Biochemist: A lone tyrosine, out on a loop, is the only aromatic residue in this site. It belongs to a tautomerase cis-CaaD-like domain-containing protein from Chlamydomonadales.

The target sequence is: MPVITITVNKPAALDVKKSLSKGLTELVATECRVPTTHVHVLITDNAFFSFGDDHEKAAAYVTVRSSAQQIQPEARRNLVADLVAAMKTAFPDLDAYRINTMFEELPVENIAVGAHIATFAKGPTGSARNSAGGVGGVGGLRHEGAGGADH

The starting 92-residue minibinder is: MLSPEELLGDLARYLRSKAERLRAAGATEAELEAFNQEMRGVQSDLIRARDRIFADGEVSEDKYYAFFNANADAEGAALQIYFRYLARVRAR

Structural biologist: That is the target's Y97, beside a helical surface facing binder helices 1 and 3. Every structure and outcome here is computed, from comparisons of predicted interfaces, rather than measured.

Biochemist: Take K18E+F68M+N69M+Q80D. Binder K18 pairs with target D82, F68 rests on A96 and Y97, N69 hydrogen-bonds to D95 and the A96 backbone, and Q80 grazes T89.

Structural biologist: It is predicted to bind far worse, with no reliable placement. Glutamate may repel D82, and methionine cannot replace N69's hydrogen bonds, but the effects are inseparable.

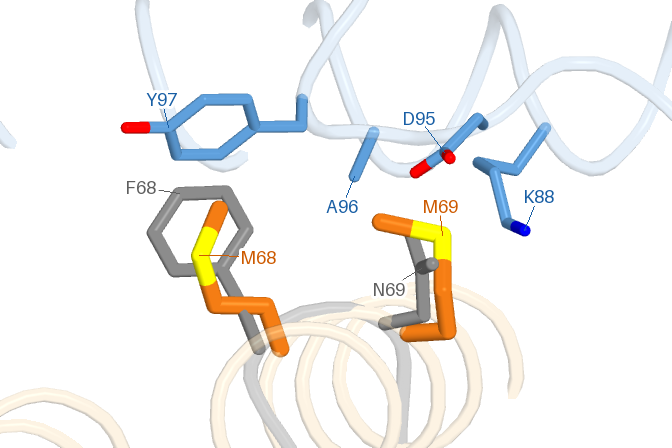
N69M and F68M laid onto the earlier pose near target K88, D95, A96 and Y97, with old side chains gray, new ones orange and target residues blue. In every panel, a dashed line is a polar contact in that particular model; a bond that most other predictions lack is treated as absent in the text.

Biochemist: What about L46F+F68W? L46, on helix 2, has no lasting target contact, while F68 meets the target's A96 and Y97.

Structural biologist: The modelled interface improves, making this the incumbent, the design to beat. W68 lies against Y97, and F46 stays off the target. The broader ring may suit its aromatic neighbour, though an internal effect of F46 is possible.

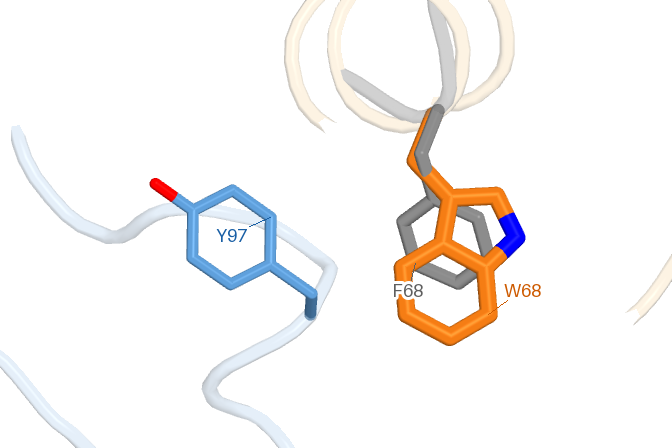
F68W beside target Y97, with the old binder laid onto the new pose.

Biochemist: And R13I+K18Y? R13 lies along target R77, despite their like charges, and hydrogen-bonds to N78. K18 has its salt bridge to D82.

Structural biologist: The pair is predicted to weaken binding greatly. I13 hardly reaches R77. Y18 hydrogen-bonds to D82, which gains a salt bridge from binder R21. That rearrangement apparently cannot make up for the lost contacts.

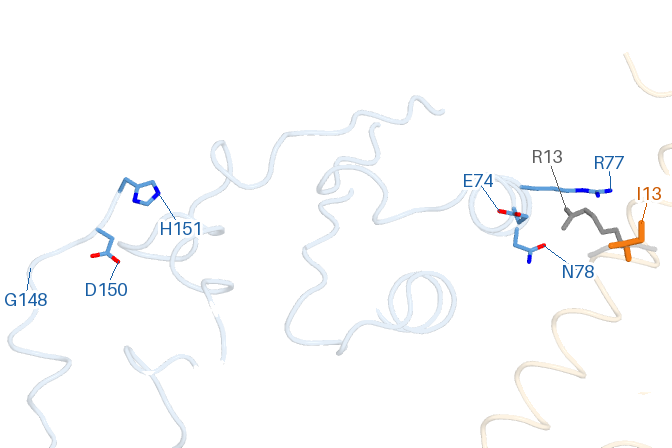
R13I near target E74, R77 and N78.

Biochemist: On helix 3, E75M+Q80Y+F83L+L86R? E75 touches target A81, Q80 skims T89, F83 covers G23, E26 and L27, and L86 leans on E26.

Structural biologist: The modelled interface deteriorates sharply. M75 keeps A81, but Y80 finds no stable partner, L83 only brushes L27, and R86 only brushes E26, L27 and T30. Binder R13 also loses its bond to N78. Leucine may be too small to fill the space that G23, lacking a side chain, leaves open.

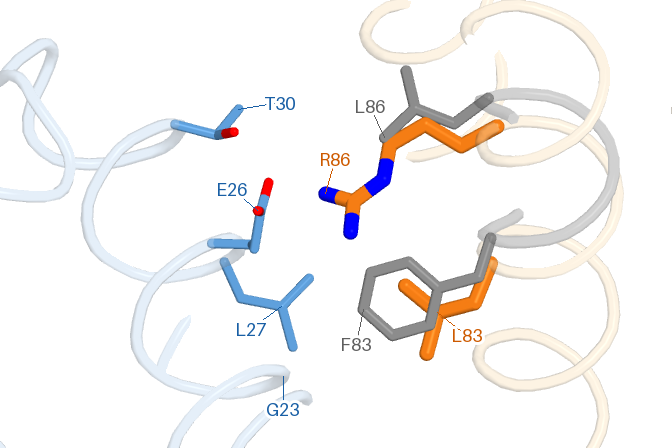
F83L and L86R facing target G23, E26, L27 and T30.

Biochemist: How does R13K+A24L fare? R13 touches the target's R77 and N78, and A24 has no regular partner.

Structural biologist: It is predicted to diminish binding. Neither new residue holds a target contact. Lysine keeps the charge but lacks arginine's flat guanidinium group, which can stack against another arginine, so shape may matter here. L24 could also contribute.

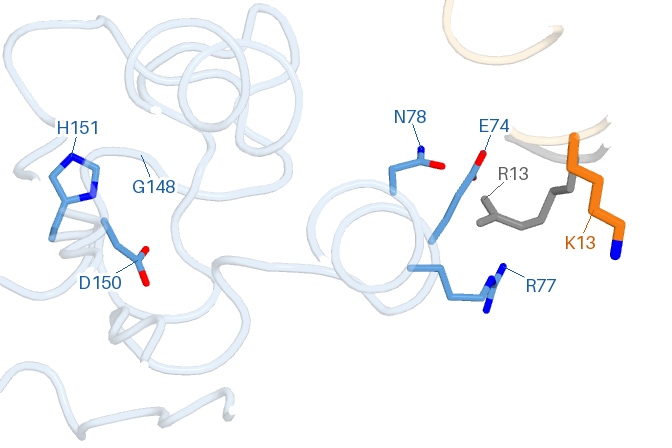
R13K near target E74, R77 and N78.

Biochemist: Consider K18H+R21K+A24G+L86F. K18 pairs with target D82, R21 touches T30 and pairs with E31, A24 is free, and L86 meets E26.

Structural biologist: Predicted binding is much worse, and the binder's position becomes uncertain. Mostly neutral histidine is a poor salt-bridge partner, and glycine can loosen a helix; either might be involved.

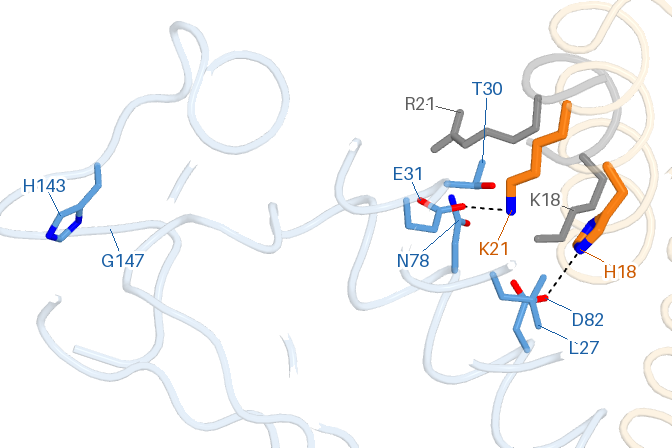
R21K and K18H near target T30, E31 and D82.

Biochemist: What of M1S+R13E+Y14Q+F83R? M1 makes no stable contact and R13 meets target R77 and N78. Y14 covers A81 and D82, hydrogen-bonding to the latter, while F83 covers G23, E26 and L27.

Structural biologist: This is predicted to weaken binding severely, leaving no trustworthy arrangement. Removing aromatic rings from both contacting helices plausibly strips away much of the packing.

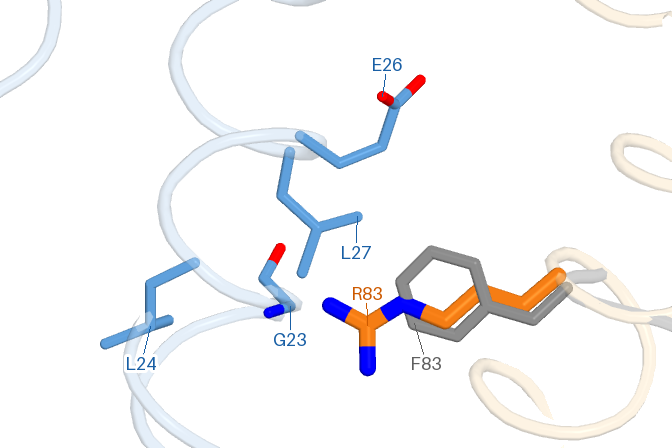
F83R laid onto the earlier pose near target G23, L24, E26 and L27.

Biochemist: Then D10Q+E20Q+N69D+F83R? D10 and E20 have no consistent partners. N69 bonds to the target's D95 and A96, and F83 sits by L27.

Structural biologist: The modelled interface deteriorates badly, with no dependable docking. Aspartate cannot donate hydrogen bonds as asparagine does and could repel D95, while arginine would bring charge against nonpolar L27.

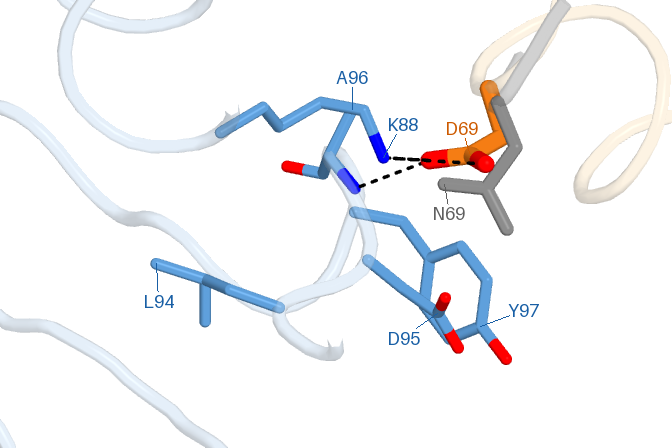
N69D near target K88, D95, A96 and Y97.

Biochemist: How about K18Q+Y65N? K18 pairs with target D82, and Y65 rests against Y97.

Structural biologist: That mutant is predicted to bind far worse. Q18 scarcely touches D82, and the smaller N65 still meets Y97. Binder R21 picks up D82 and binder Y82 reaches L27, but these apparently don't offset losing a charge and a ring.

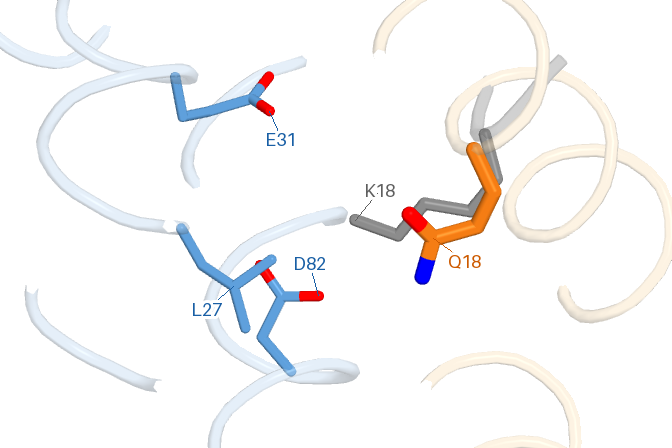
K18Q near target L27, E31 and D82.

Biochemist: What does S17L do alone? The serine hydrogen-bonds to target N78.

Structural biologist: It is predicted to strengthen binding and becomes the incumbent. L17 nestles against N78; elsewhere, binder Q80 settles against T89 and E75 leaves A81. Leucine probably buries more surface and favors the helix, which can outweigh a hydrogen bond even beside a polar residue.

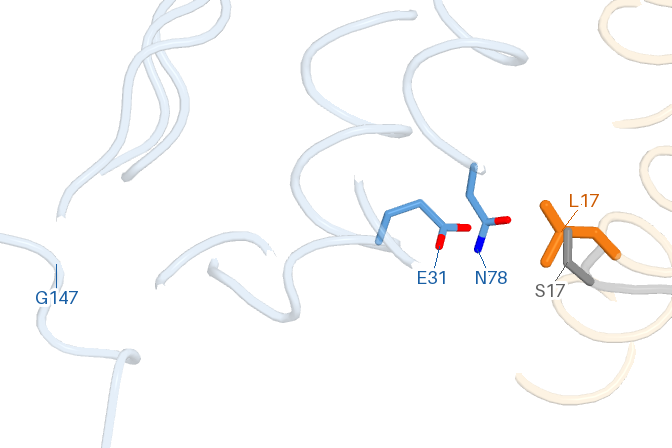
S17L near target E31 and N78.

Biochemist: And R13W alone, where arginine lies against the target's like-charged R77?

Structural biologist: Predicted binding is essentially unchanged, so R13 stays. Tryptophan spreads over R77, N78 and A81. The positive charge seems dispensable when a broad, flat side chain replaces it.

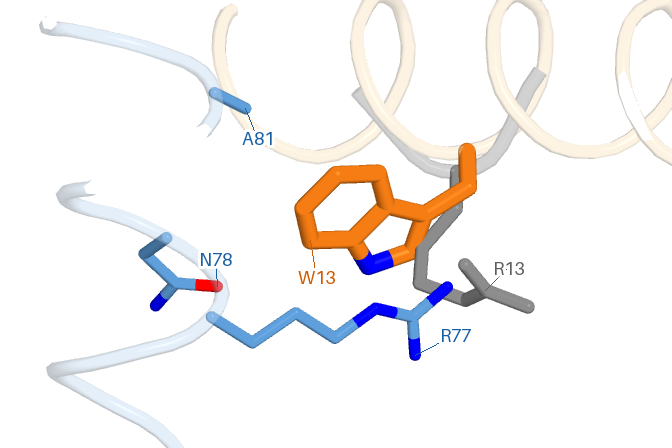
W13, from R13W, beside target R77, N78 and A81.

Biochemist: Take L17S+R21D+Y65D+R90K. L17 meets target N78, R21 meets T30 and pairs with E31, Y65 touches Y97, and R90 pairs with E26.

Structural biologist: These are predicted to diminish binding greatly. S17 regains its hydrogen bond, D65 still touches Y97 and K90 keeps the salt bridge. D21 touches T30 but sets a negative charge near E31, which now pairs with binder K18. Binder L79 loses A86 and Q80 loses T89. The charge reversal probably adds to the cost of giving up L17.

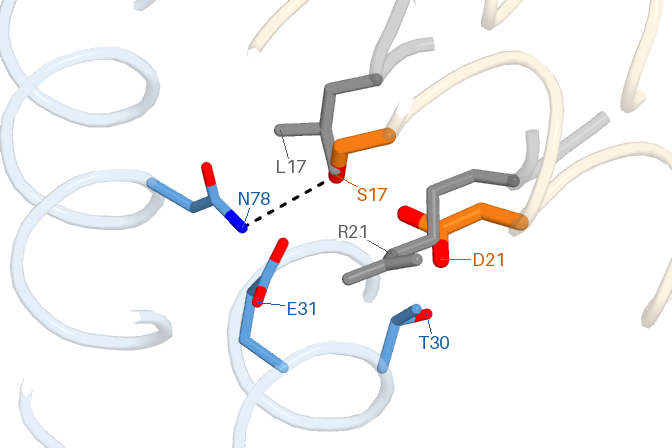
R21D and L17S near target T30, E31 and N78.

Biochemist: What about V42I+N71L+E75Y+R88E? Of these binder residues, only E75 consistently touches the target, at A85.

Structural biologist: The set is predicted to boost binding and is carried forward as the incumbent. Y75 lies across A81, V84 and A85, while the other new residues stay off the target. A ring should suit those small nonpolar side chains better than a carboxylate, though no mutant isolates it.

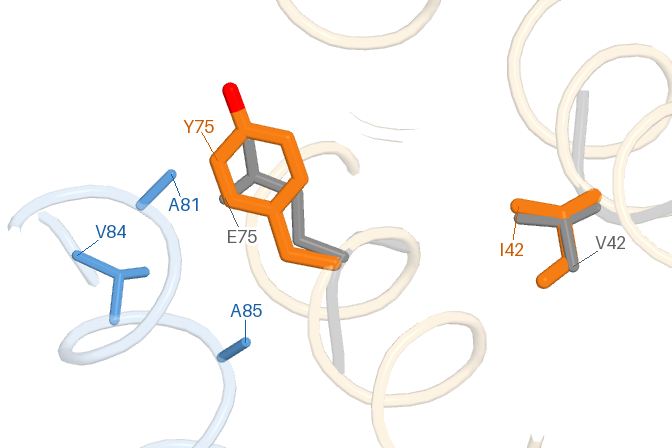
E75Y and V42I, shown with target A81, V84 and A85.

Biochemist: And R13L+L17I+R21L+L86F? R13 now pairs with target E74 while touching R77. L17 meets N78, R21 meets T30 and E31, and L86 meets E26.

Structural biologist: This one is predicted to bind worse. L13 loses contact, I17 keeps N78, L21 touches E31 without a salt bridge, and F86 only skims E26 and T30. Binder K18 picks up E31, but D73 loses its bridge to target K88, Q80 loses T89 and F83 loses E26. Nonpolar replacements seem a poor trade for those charge pairs.

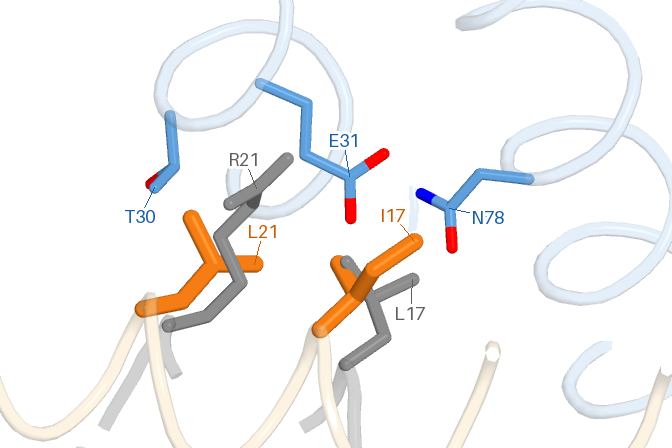
R21L and L17I near target T30, E31 and N78.

Biochemist: How does L17Y+R21V compare? L17 rests on target N78, and R21 touches T30 and pairs with E31.

Structural biologist: The modelled interface deteriorates markedly. Y17 touches N78 and E31, hydrogen-bonding to the latter, but V21 hardly reaches T30. Binder D73 and Q80 lose K88 and T89. A neutral hydrogen bond may not replace the salt bridge, or tyrosine's bulk may shift the binder.

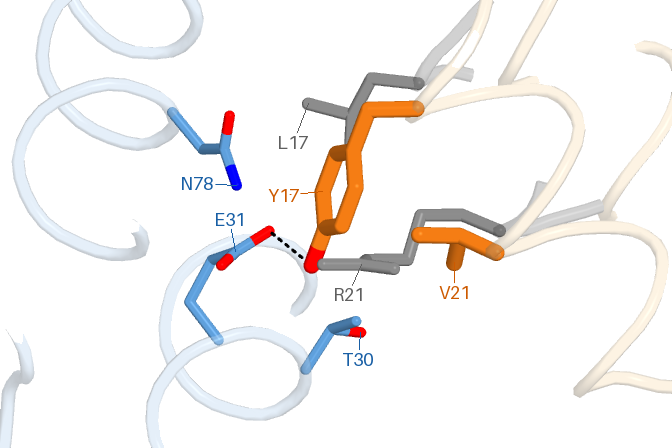
L17Y and R21V near target T30, E31 and N78.

Biochemist: Consider Y14Q+L17Q+N69D+F83R. Y14 covers target A81 and D82, L17 meets N78, N69 bonds to D95 and A96, and F83 covers G23, E26 and L27.

Structural biologist: It is predicted to bind much worse, without a credible placement. Packing and hydrogen bonding are probably disturbed together, so no single change can be blamed.

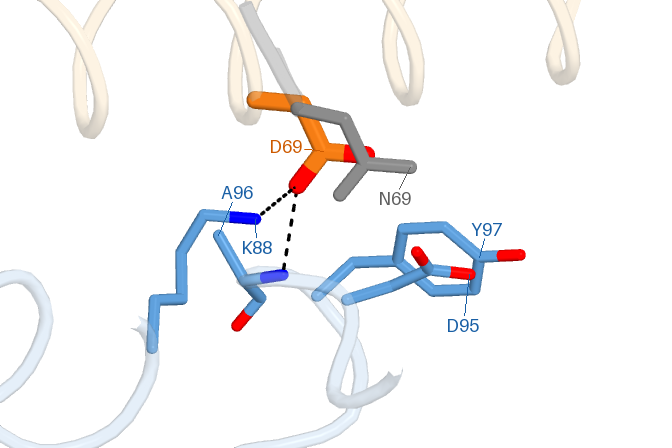
N69D beside target K88, D95, A96 and Y97.

Biochemist: What of Y14R+N69F+A72P+F83Y? Y14, N69 and F83 have those same partners, and A72 tucks against target K88.

Structural biologist: The combination is predicted to weaken binding drastically, and the docking is unresolved. Proline could distort helix 3 just where phenylalanine removes N69's hydrogen bonds. That says little about the milder F83Y.

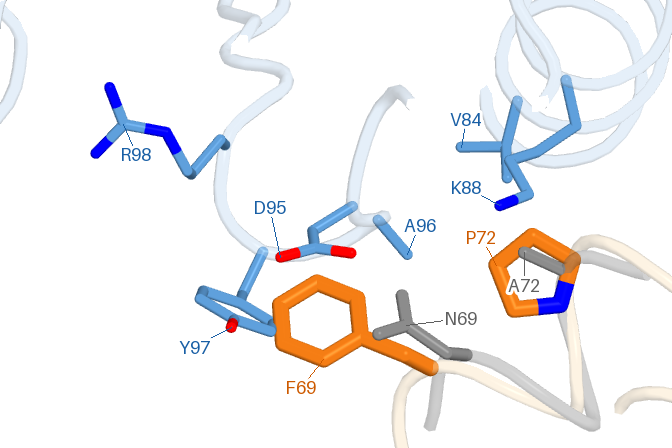
N69F and A72P laid onto the earlier pose near target V84, K88, D95, A96 and Y97.

Biochemist: And R13Y alone? R13 pairs with target E74 and lies along R77.

Structural biologist: The modelled interface holds about level, and R13 remains. Y13 lies against R77 and N78 and hydrogen-bonds to N78, perhaps compensating for the lost salt bridge. As with tryptophan, a flat group appears to serve.

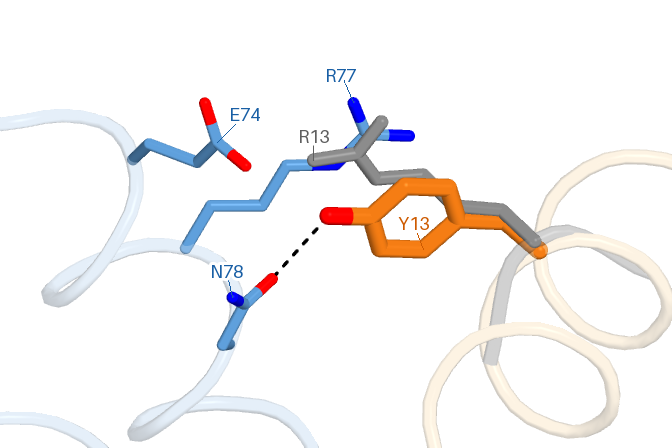
R13Y near target E74, R77 and N78.

Biochemist: Which design comes out best overall?

Structural biologist: The one carrying S17L+V42I+L46F+F68W+N71L+E75Y+R88E. It is predicted to bind far better than the start, with a confidently modelled interface, in which W68 rests against target A96 and binder D10 pairs with R77.

Its sequence is: MLSPEELLGDLARYLRLKAERLRAAGATEAELEAFNQEMRGIQSDFIRARDRIFADGEVSEDKYYAFWNALADAYGAALQIYFRYLAEVRAR

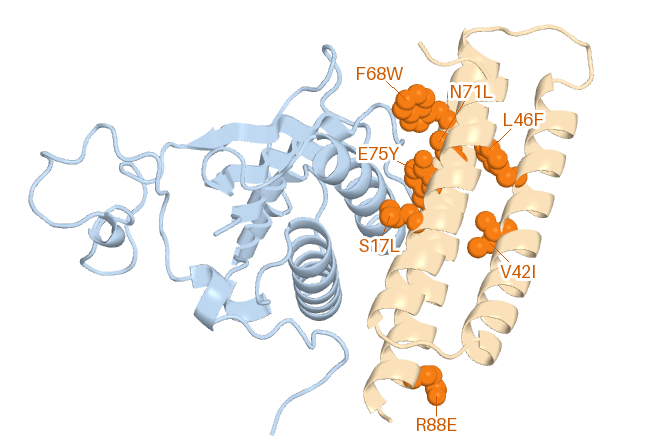
The whole final complex, with the target pale blue, the binder pale orange and side chains that differ from the start as orange spheres.

Biochemist: So what does this target want from a binder?

Structural biologist: The predictions favor nonpolar packing flanked by complementary charges. On binder helix 1, that means Y14 over target A81 and D82, leucine at 17 against N78, and positive K18 and R21 facing D82 and E31. Position 13 takes arginine or a large aromatic beside R77.

On helix 3, they favor aromatics at 65 and 68 by the target's A96 and Y97, with N69 donating hydrogen bonds to that loop. Y75 covers A81, V84 and A85, while L79 and F83 flank L27. D73 and R90 pair with K88 and E26.

They disfavor acids facing E31, D82 or D95, losing the rings at 14, 65 or 83, lysine or aliphatic residues at 13, and proline within helix 3. Those warnings come from combined changes, so each is tentative; only the leucine at 17 shows a predicted gain on its own.